Mutations in a nanobody against serine acetyltransferase

The target was serine acetyltransferase from the Acinetobacter calcoaceticus/baumannii complex.

Target sequence: MFQYIKSDLYRYYGKVSILLFLKCYFLNRGFNYTVWLRLASSQGVLSKFARLILARKTFKTGIDINYKAKIGYGLYIGHGGPLIINGSATIGNNCNFSQFTTIGSLSNRAAIIED

Starting nanobody, numbered sequentially along the chain: QVQLQESGGGLVQAGGSLRLSCAASGSLFGLLYMGWYRQAPGKQRELVAAIARGGDTGYANSVKGRFTISRDNAANTVYLQMNSLKPEDTAVYYCNVVLRRGENRYDFYWGQGTQVTVSS

Folding the sequences together gives this model.
């Protein structure tokens, strides 16, 4: 779980530190959402709370990534805003998503995306 | 059922402005976002701008700084202010409403489209 969050942060700055985490978390709504997504997908004690937080952020931002989607390391969401990823999706490592992307939910087919 | 009524298209000279409107009626329970797509002849439909239920906005890079999306929550109406129009902005513009009905369940509603033509 923490390795995923570190890998995601790396995509924004090319390095990882506590200060960069705090900056990205509070300044980039895509990364902010990704942190809670990784927590919601984990088996940790906070996963149920993280799912509640994700649900509220979905309507604030228009980002709706199902926590059941299998998403590799280094997820990058370039802009906040509309993005839909179905729970059946499998997403590879180091994928970039621009805003206004819809994956998997309309055709009931998993999308495999690698950068 | 959701009905969308679009207005505001037309012919304009390059550098000019247009304002598109889209009024949504019916049940909007689960509203995720409202927005605008466009499709030029021979091209795929592309997203132009969107505004989420909670107010966050997003824009295609090609229109950022020139187009502004806004919403009148009381009237369930979304507006697209298009300034500094260029001939490459010529397309049919479609209003779009996306409702989240449940986990992995979405309803997509589309307007009939309004033509925007930018002459040089």
């Amino acid at each position: 779980m923490f390795q995923y969050i570190k890998s995601d942060l790396y995509r924004y700055y090319g390095k990882v530190s506590i200060l960069l985490f705090l900056k990205c978390y509070f300044l980039n709504r895509g990364f902010n959402y990704t942190v809670w997504l990784r927590l919601a997908s984990s088996q940790g004690v906070l996963s149920k709370f993280a799912r509640l937080i994700l649900a509220r952020k979905t309507f604030k931002t228009g980002i709706d990534i199902n926590y059941k989607a299998k998403i590799g390391y280094g997820l990058y969401i370039g802009h906040g805003g509309p993005l839909i990823i179905n729970g059946s999706a499998t997403i590879g490592n180091n994928c970039n998503f621009s805003q206004f992307t819809t994956i998997g939910s309309l055709s009931n087919r998993a999308a495999i995306i690698e950068d | 059922q959701v009905q969308l009524q679009e207005s505001g298209g037309g012919l304009v000279q390059a550098g000019g402005s247009l304002r598109l409107s889209c009024a949504a009626s019916g049940s909007l329970f689960g509203l995720l976002y409202m927005g605008w797509y466009r499709q030029a002849p021979g091209k795929q439909r592309e997203l132009v701008a969107a505004i989420a239920r909670g107010g966050d906005t997003g824009y295609a890079n090609s229109v950022k700084g020139r187009f502004t999306i806004s919403r009148d929550n009381a009237a369930n109406t979304v507006y697209l202010q298009m300034n500094s129009l260029k001939p490459e902005d010529t397309a049919v513009y479609y209003c779009n409403v996306v409702l989240r009905r449940g986990e992995n369940r979405y309803d997509f509603y589309w307007g009939q489209g309004t033509q925007v033509t930018v002459s040089s």

All structures and changes in binding were predicted by computation, and none was confirmed by measurement.

The first design carried G54I in CDR2, where the glycine made a backbone hydrogen bond with target F59. The mutation yielded a predicted binder equivalent to the starting nanobody, which remained the reference. Isoleucine kept that bond and lay against target F59 and K60, but binder N104 lost its hydrogen bond to target N86. Aliphatic bulk apparently fitted here without adding much.

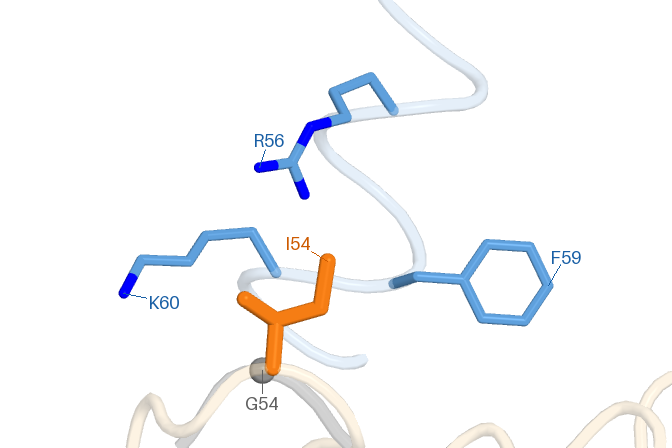
G54I near target R56, F59 and K60, with the old side chain gray, the new one orange and target residues blue. Each close-up shows one of several predicted models, with close polar atoms joined by dashes; the text goes by what most predictions agree on, which may be fewer bonds.

Next came D56S in CDR2 with E103L in CDR3. D56 formed salt bridges with target R29 and K60, while E103 paired with target K68 and hydrogen-bonded to N66. Together the mutations were predicted to hinder binding severely, and the complex could not be modelled reliably. Removing both acids from their basic partners was the likely cause, though their shares could not be separated.

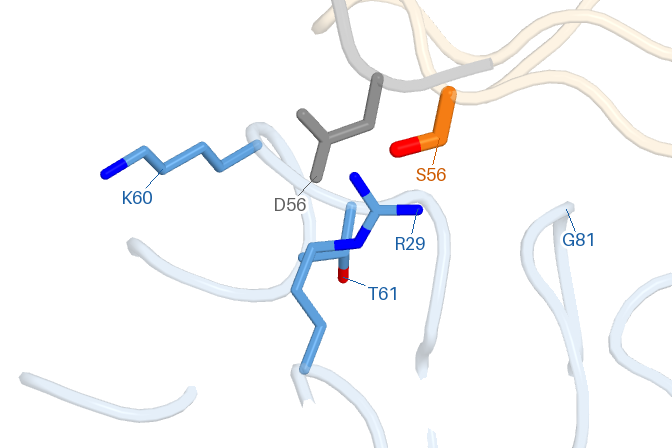
D56S with target R29, K60 and T61.

R100Y and F108L both altered CDR3. Binder R100 lay along target F59 and formed a salt bridge with D64, and F108 touched target L106. Predicted binding went sharply downward, with no dependable placement of the nanobody. Tyrosine cannot supply the positive charge opposite D64, which may explain this, although the smaller residue at 108 could have contributed.

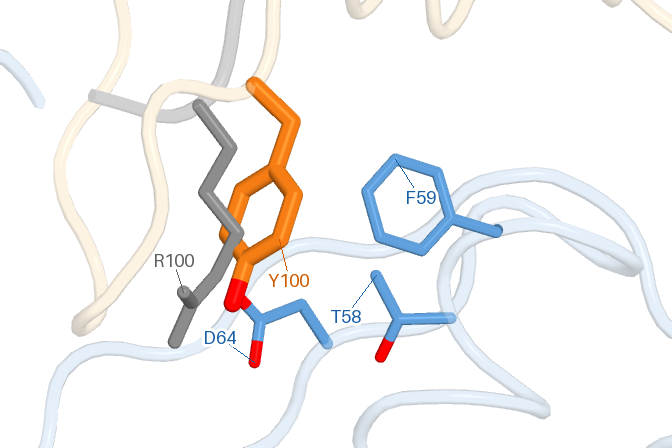
R100Y with target T58, F59 and D64.

The following design combined Y33T in CDR1, where tyrosine rested against target P82, with G54Y at the glycine bonded to target F59. With these introduced, binding was expected to improve, and the design became the reference. T33 still reached P82. Y54 kept the backbone bond, lay against F59 and K60, and added a hydrogen bond to K60 through its backbone. A ring covering a phenylalanine and the aliphatic stem of a lysine plausibly helped, but the gain belonged to the pair.

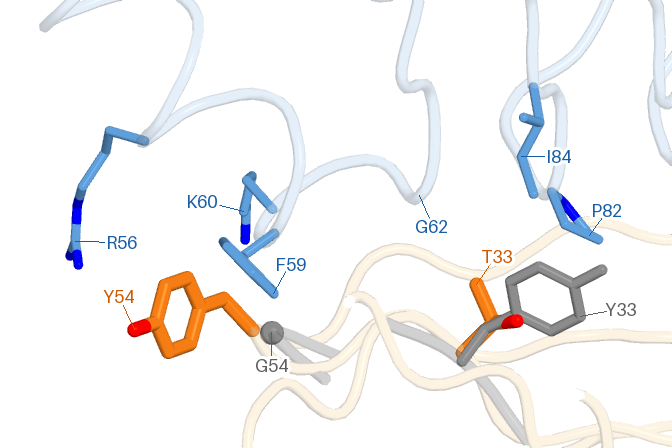
G54Y and Y33T with target F59, K60 and P82.

Y54G then removed that ring from target F59 and K60, alongside G58A at a CDR2 glycine that only grazed target R29, Q99 and F100. Once both were adopted, the nanobody was predicted to bind far more loosely. G54 retained the backbone bonds but not the side-chain contacts, A58 merely brushed target H79 and G81, and binder L32 left target I84. Losing the ring probably mattered, though the alanine may also have been costly.

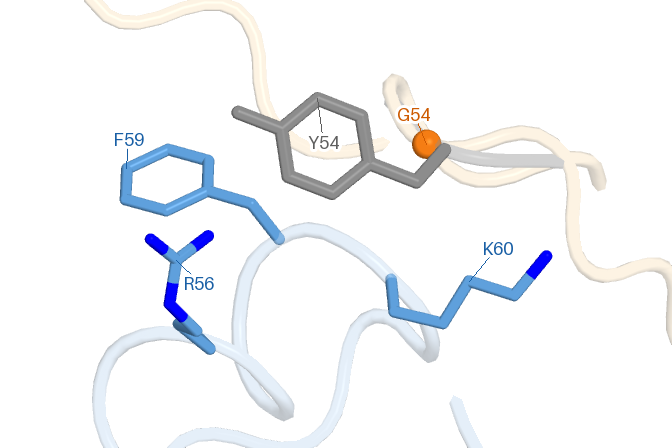
Y54G with target R56, F59 and K60.

N104F replaced a CDR3 asparagine that touched target N86 and hydrogen-bonded to N66 and the backbone of G87. It yielded a looser predicted binder than the reference. Phenylalanine kept only the N86 contact, and neighbouring E103 lost its salt bridge to target K68. This polar patch seemed to need a hydrogen-bonding partner.

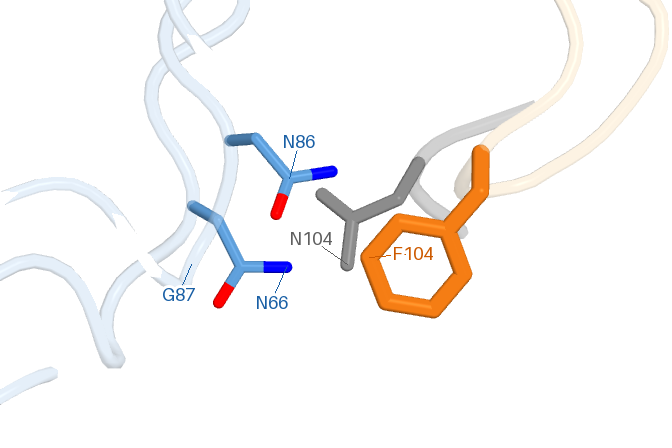
N104F with target N66, N86 and G87.

N104D changed the same asparagine, facing target N66, N86 and G87, to an acid of similar size. It was predicted to help binding, and the reference now carried Y33T, G54Y and N104D. The contacts were unchanged and so did not explain the gain. A carboxylate may accept those hydrogen bonds more strongly, or benefit from target K68 nearby.

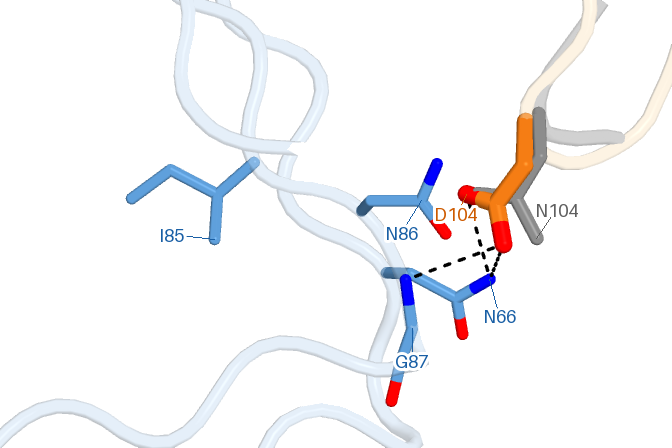
N104D with target N66, N86 and G87.

Y54G and D104N together reverted the ring against target F59 and K60 and the acid bonded to target N66 and G87. The computed direction of binding was steeply downward. N104 made the same contacts as the aspartate, but G54 kept only its bond to F59, and binder R53 lost its own backbone bond to that residue. Y33T was evidently not enough to sustain the gains.

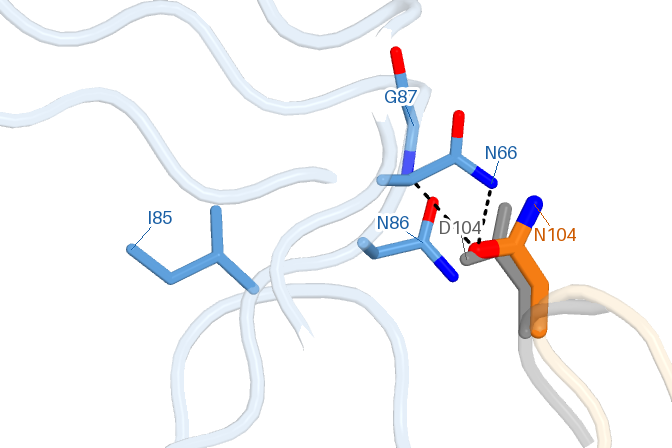
D104N with target N66, N86 and G87.

R100L altered only the arginine that lay along target F59 and paired with D64. With leucine introduced, binding was expected to weaken greatly. It still touched F59 but no longer reached D64, and binder L32 lost target I84. Hydrophobic contact alone apparently could not stand in for the salt bridge.

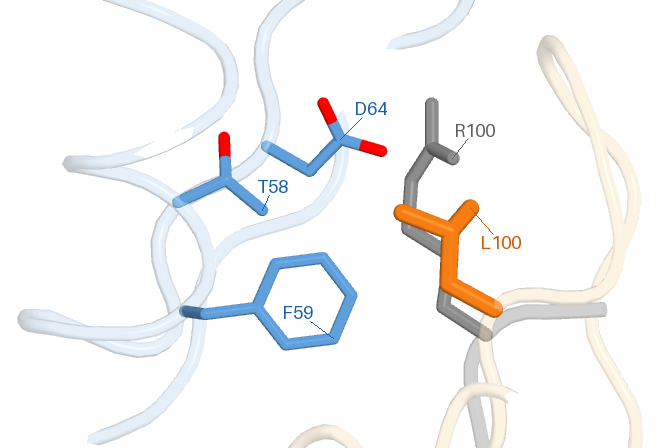
R100L with target T58, F59 and D64.

D104L was paired with F108D. D104 hydrogen-bonded to target N66 and G87, and in this reference F108 rested against target I84. The resulting nanobody was predicted to bind much more loosely, and no trustworthy complex emerged. Either mismatch could have been responsible, a hydrocarbon at a polar patch or a charge beside an isoleucine.

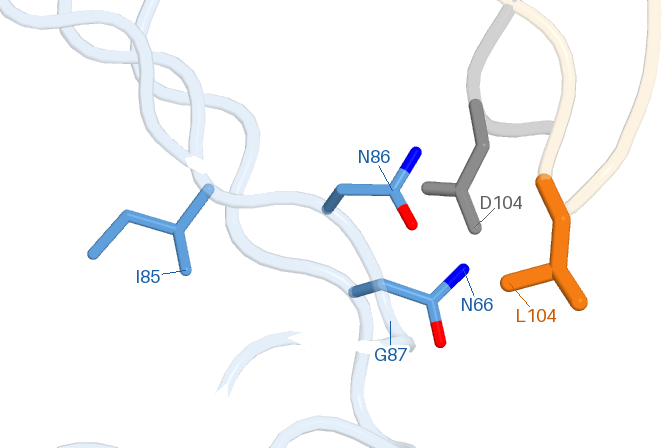
D104L with target N66, N86 and G87.

R100E reversed the charge facing target D64, while D104E lengthened the acid bonded to target N66 and G87. The pair yielded a far looser predicted binder whose position on the target was uncertain. Repulsion between E100 and D64 was a likely cause, though the longer acid at 104 may have added to it.

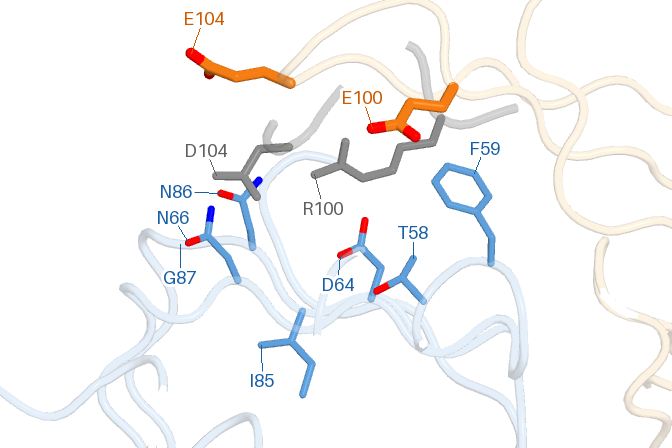
R100E and D104E, superposed on the reference, with target F59, D64, N66 and G87.

R100K put a different base at the position contacting target F59 and D64. The prediction was binding-neutral, and arginine stayed in the reference. Lysine preserved both the F59 contact and the salt bridge. Set beside leucine, this suggested that a positive charge on a long stem mattered more than the guanidinium group itself.

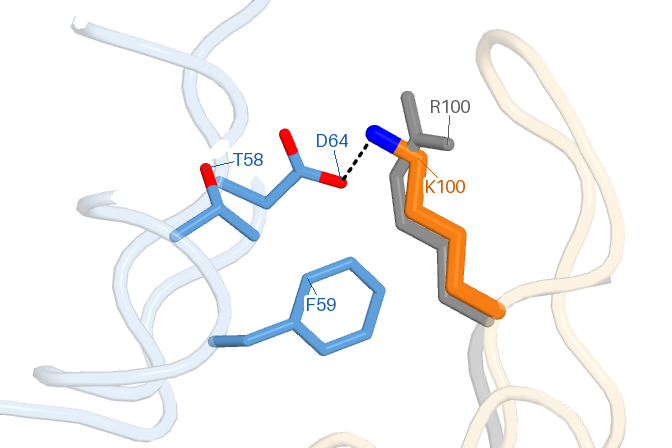
R100K with target T58, F59 and D64.

G55E, at a CDR2 glycine that just brushed target K60, was combined with D104E, at the aspartate bonded to target N66 and G87. Predicted binding moved downward. E55 found no stable partner. E104 kept the aspartate's contacts, but binder L32, D56 and E103 lost their links to target I84, T61 and K68, respectively. Either larger side chain might have nudged the loops out of place.

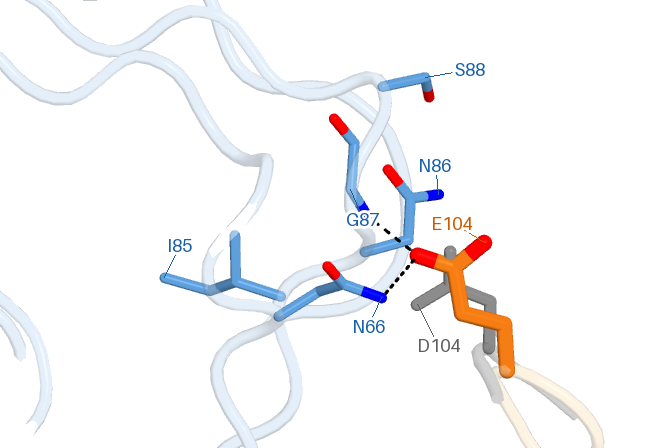
D104E with target N66, N86 and G87.

D56F came with F108L. Binder D56 paired with target R29 and K60, and F108 lay against target I84. With both introduced, binding was expected to weaken. F56 touched target R29, K60 and T61 but lacked the salt bridges and the backbone bond to K60, while L108 made no lasting contact. Both losses could have counted.

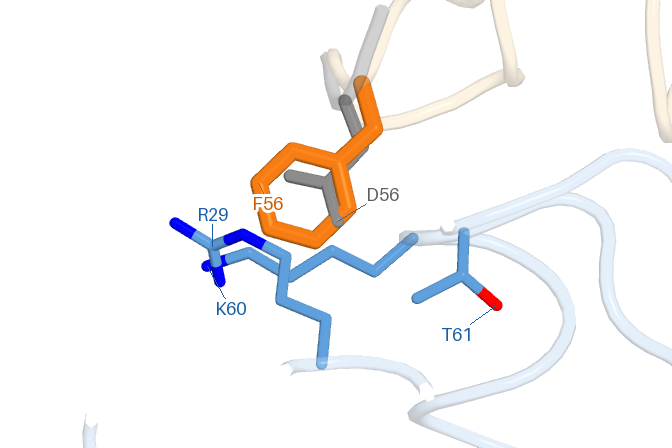
D56F with target R29, K60 and T61.

Y54D put an acid in place of the ring covering target F59 and K60. Once it was adopted, the modelled nanobody bound far more loosely. The whole binder shifted, and D54 formed a salt bridge with target R29 and stayed against K60 but left F59. Binder R53 lost its backbone bond to F59, and L32 lost target G62 and I84. The new charge pair apparently did not repay the disruption around F59.

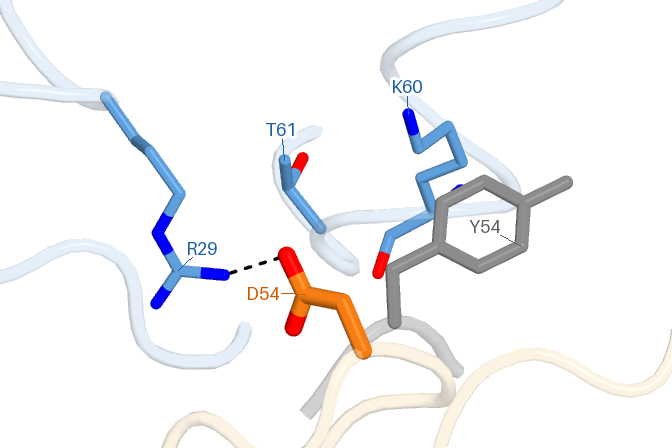
Y54D, with the reference superposed on the variant, beside target R29, K60 and T61.

Y54W enlarged the same ring over target F59 and K60. It yielded a predicted binder on a par with the reference, so tyrosine was retained. Tryptophan kept the existing contacts and also reached target R56. The site seemed to accept either aromatic, with little to gain from extra surface.

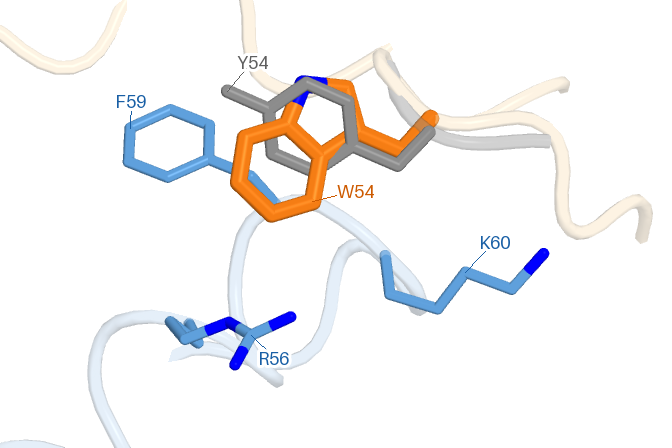
Y54W with target R56, F59 and K60.

D56T and E103N replaced the acids paired with target R29 and K60, and with target K68, respectively. They were predicted to hinder binding. T56 touched R29 and hydrogen-bonded to the K60 backbone, while N103 only skimmed target N66. With the salt bridges of both acids gone, neutral polar groups appeared to be inadequate substitutes, at least in combination.

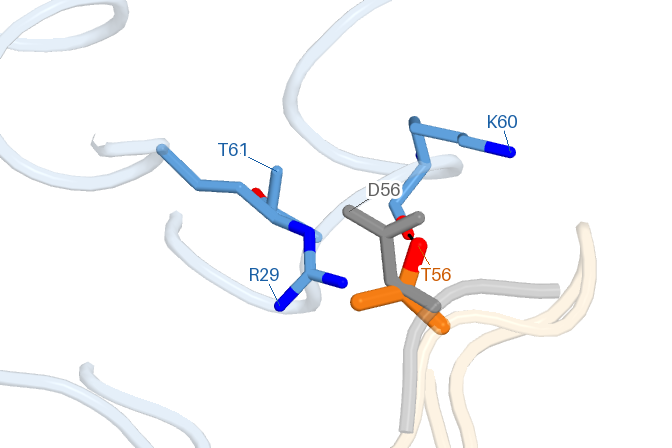
D56T with target R29, K60 and T61.

G58S added a hydroxyl at the CDR2 glycine that lightly touched target R29 and F100. Predicted binding moved in neither direction, and the reference stood. Serine hydrogen-bonded to target R29 and the backbone of G81, gains perhaps offset by the cost of stripping water from these groups.

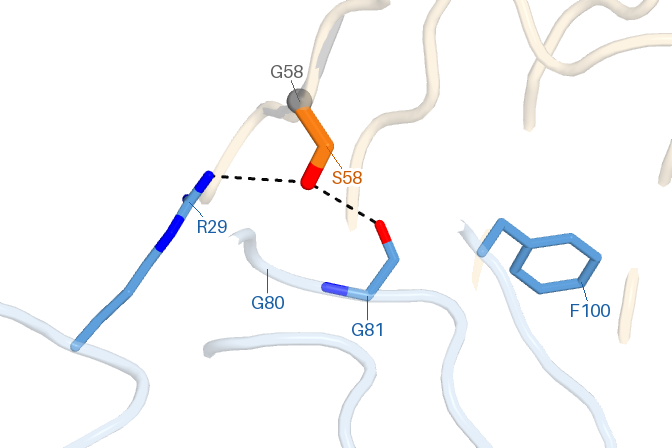
G58S with target R29, G81 and F100.

The best design overall carried Y33T, G54Y and N104D. It was predicted to bind far better than the starting nanobody, with moderate confidence in the modelled interface.

Final sequence: QVQLQESGGGLVQAGGSLRLSCAASGSLFGLLTMGWYRQAPGKQRELVAAIARYGDTGYANSVKGRFTISRDNAANTVYLQMNSLKPEDTAVYYCNVVLRRGEDRYDFYWGQGTQVTVSS

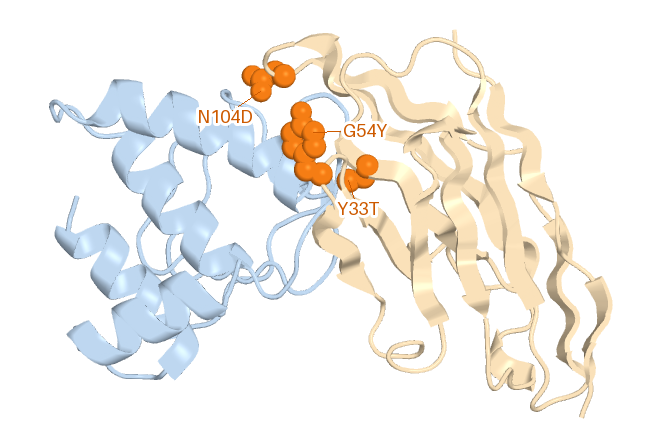
The final complex, with the target pale blue, the nanobody pale orange and the side chains differing from the start as orange spheres.

Against this target, the predictions favor an aromatic residue at binder position 54, tyrosine or tryptophan, covering target F59 and K60. They favor arginine or lysine at binder 100, opposite target D64, and aspartate at 104, hydrogen-bonding to target N66 and the G87 backbone. They also favor keeping binder D56 against target R29 and K60, E103 against K68, and F108 against I84, although these were only changed in pairs. Binder L32 and Y106 also met target I84 but were never mutated, and the separate value of T33 is unknown. The changes to avoid are an acid at 54, loss of the positive charge at 100, a hydrophobic residue at 104, and removal of both acids at 56 and 103. Extra contacts alone, as with isoleucine at 54 or serine at 58, brought no predicted benefit.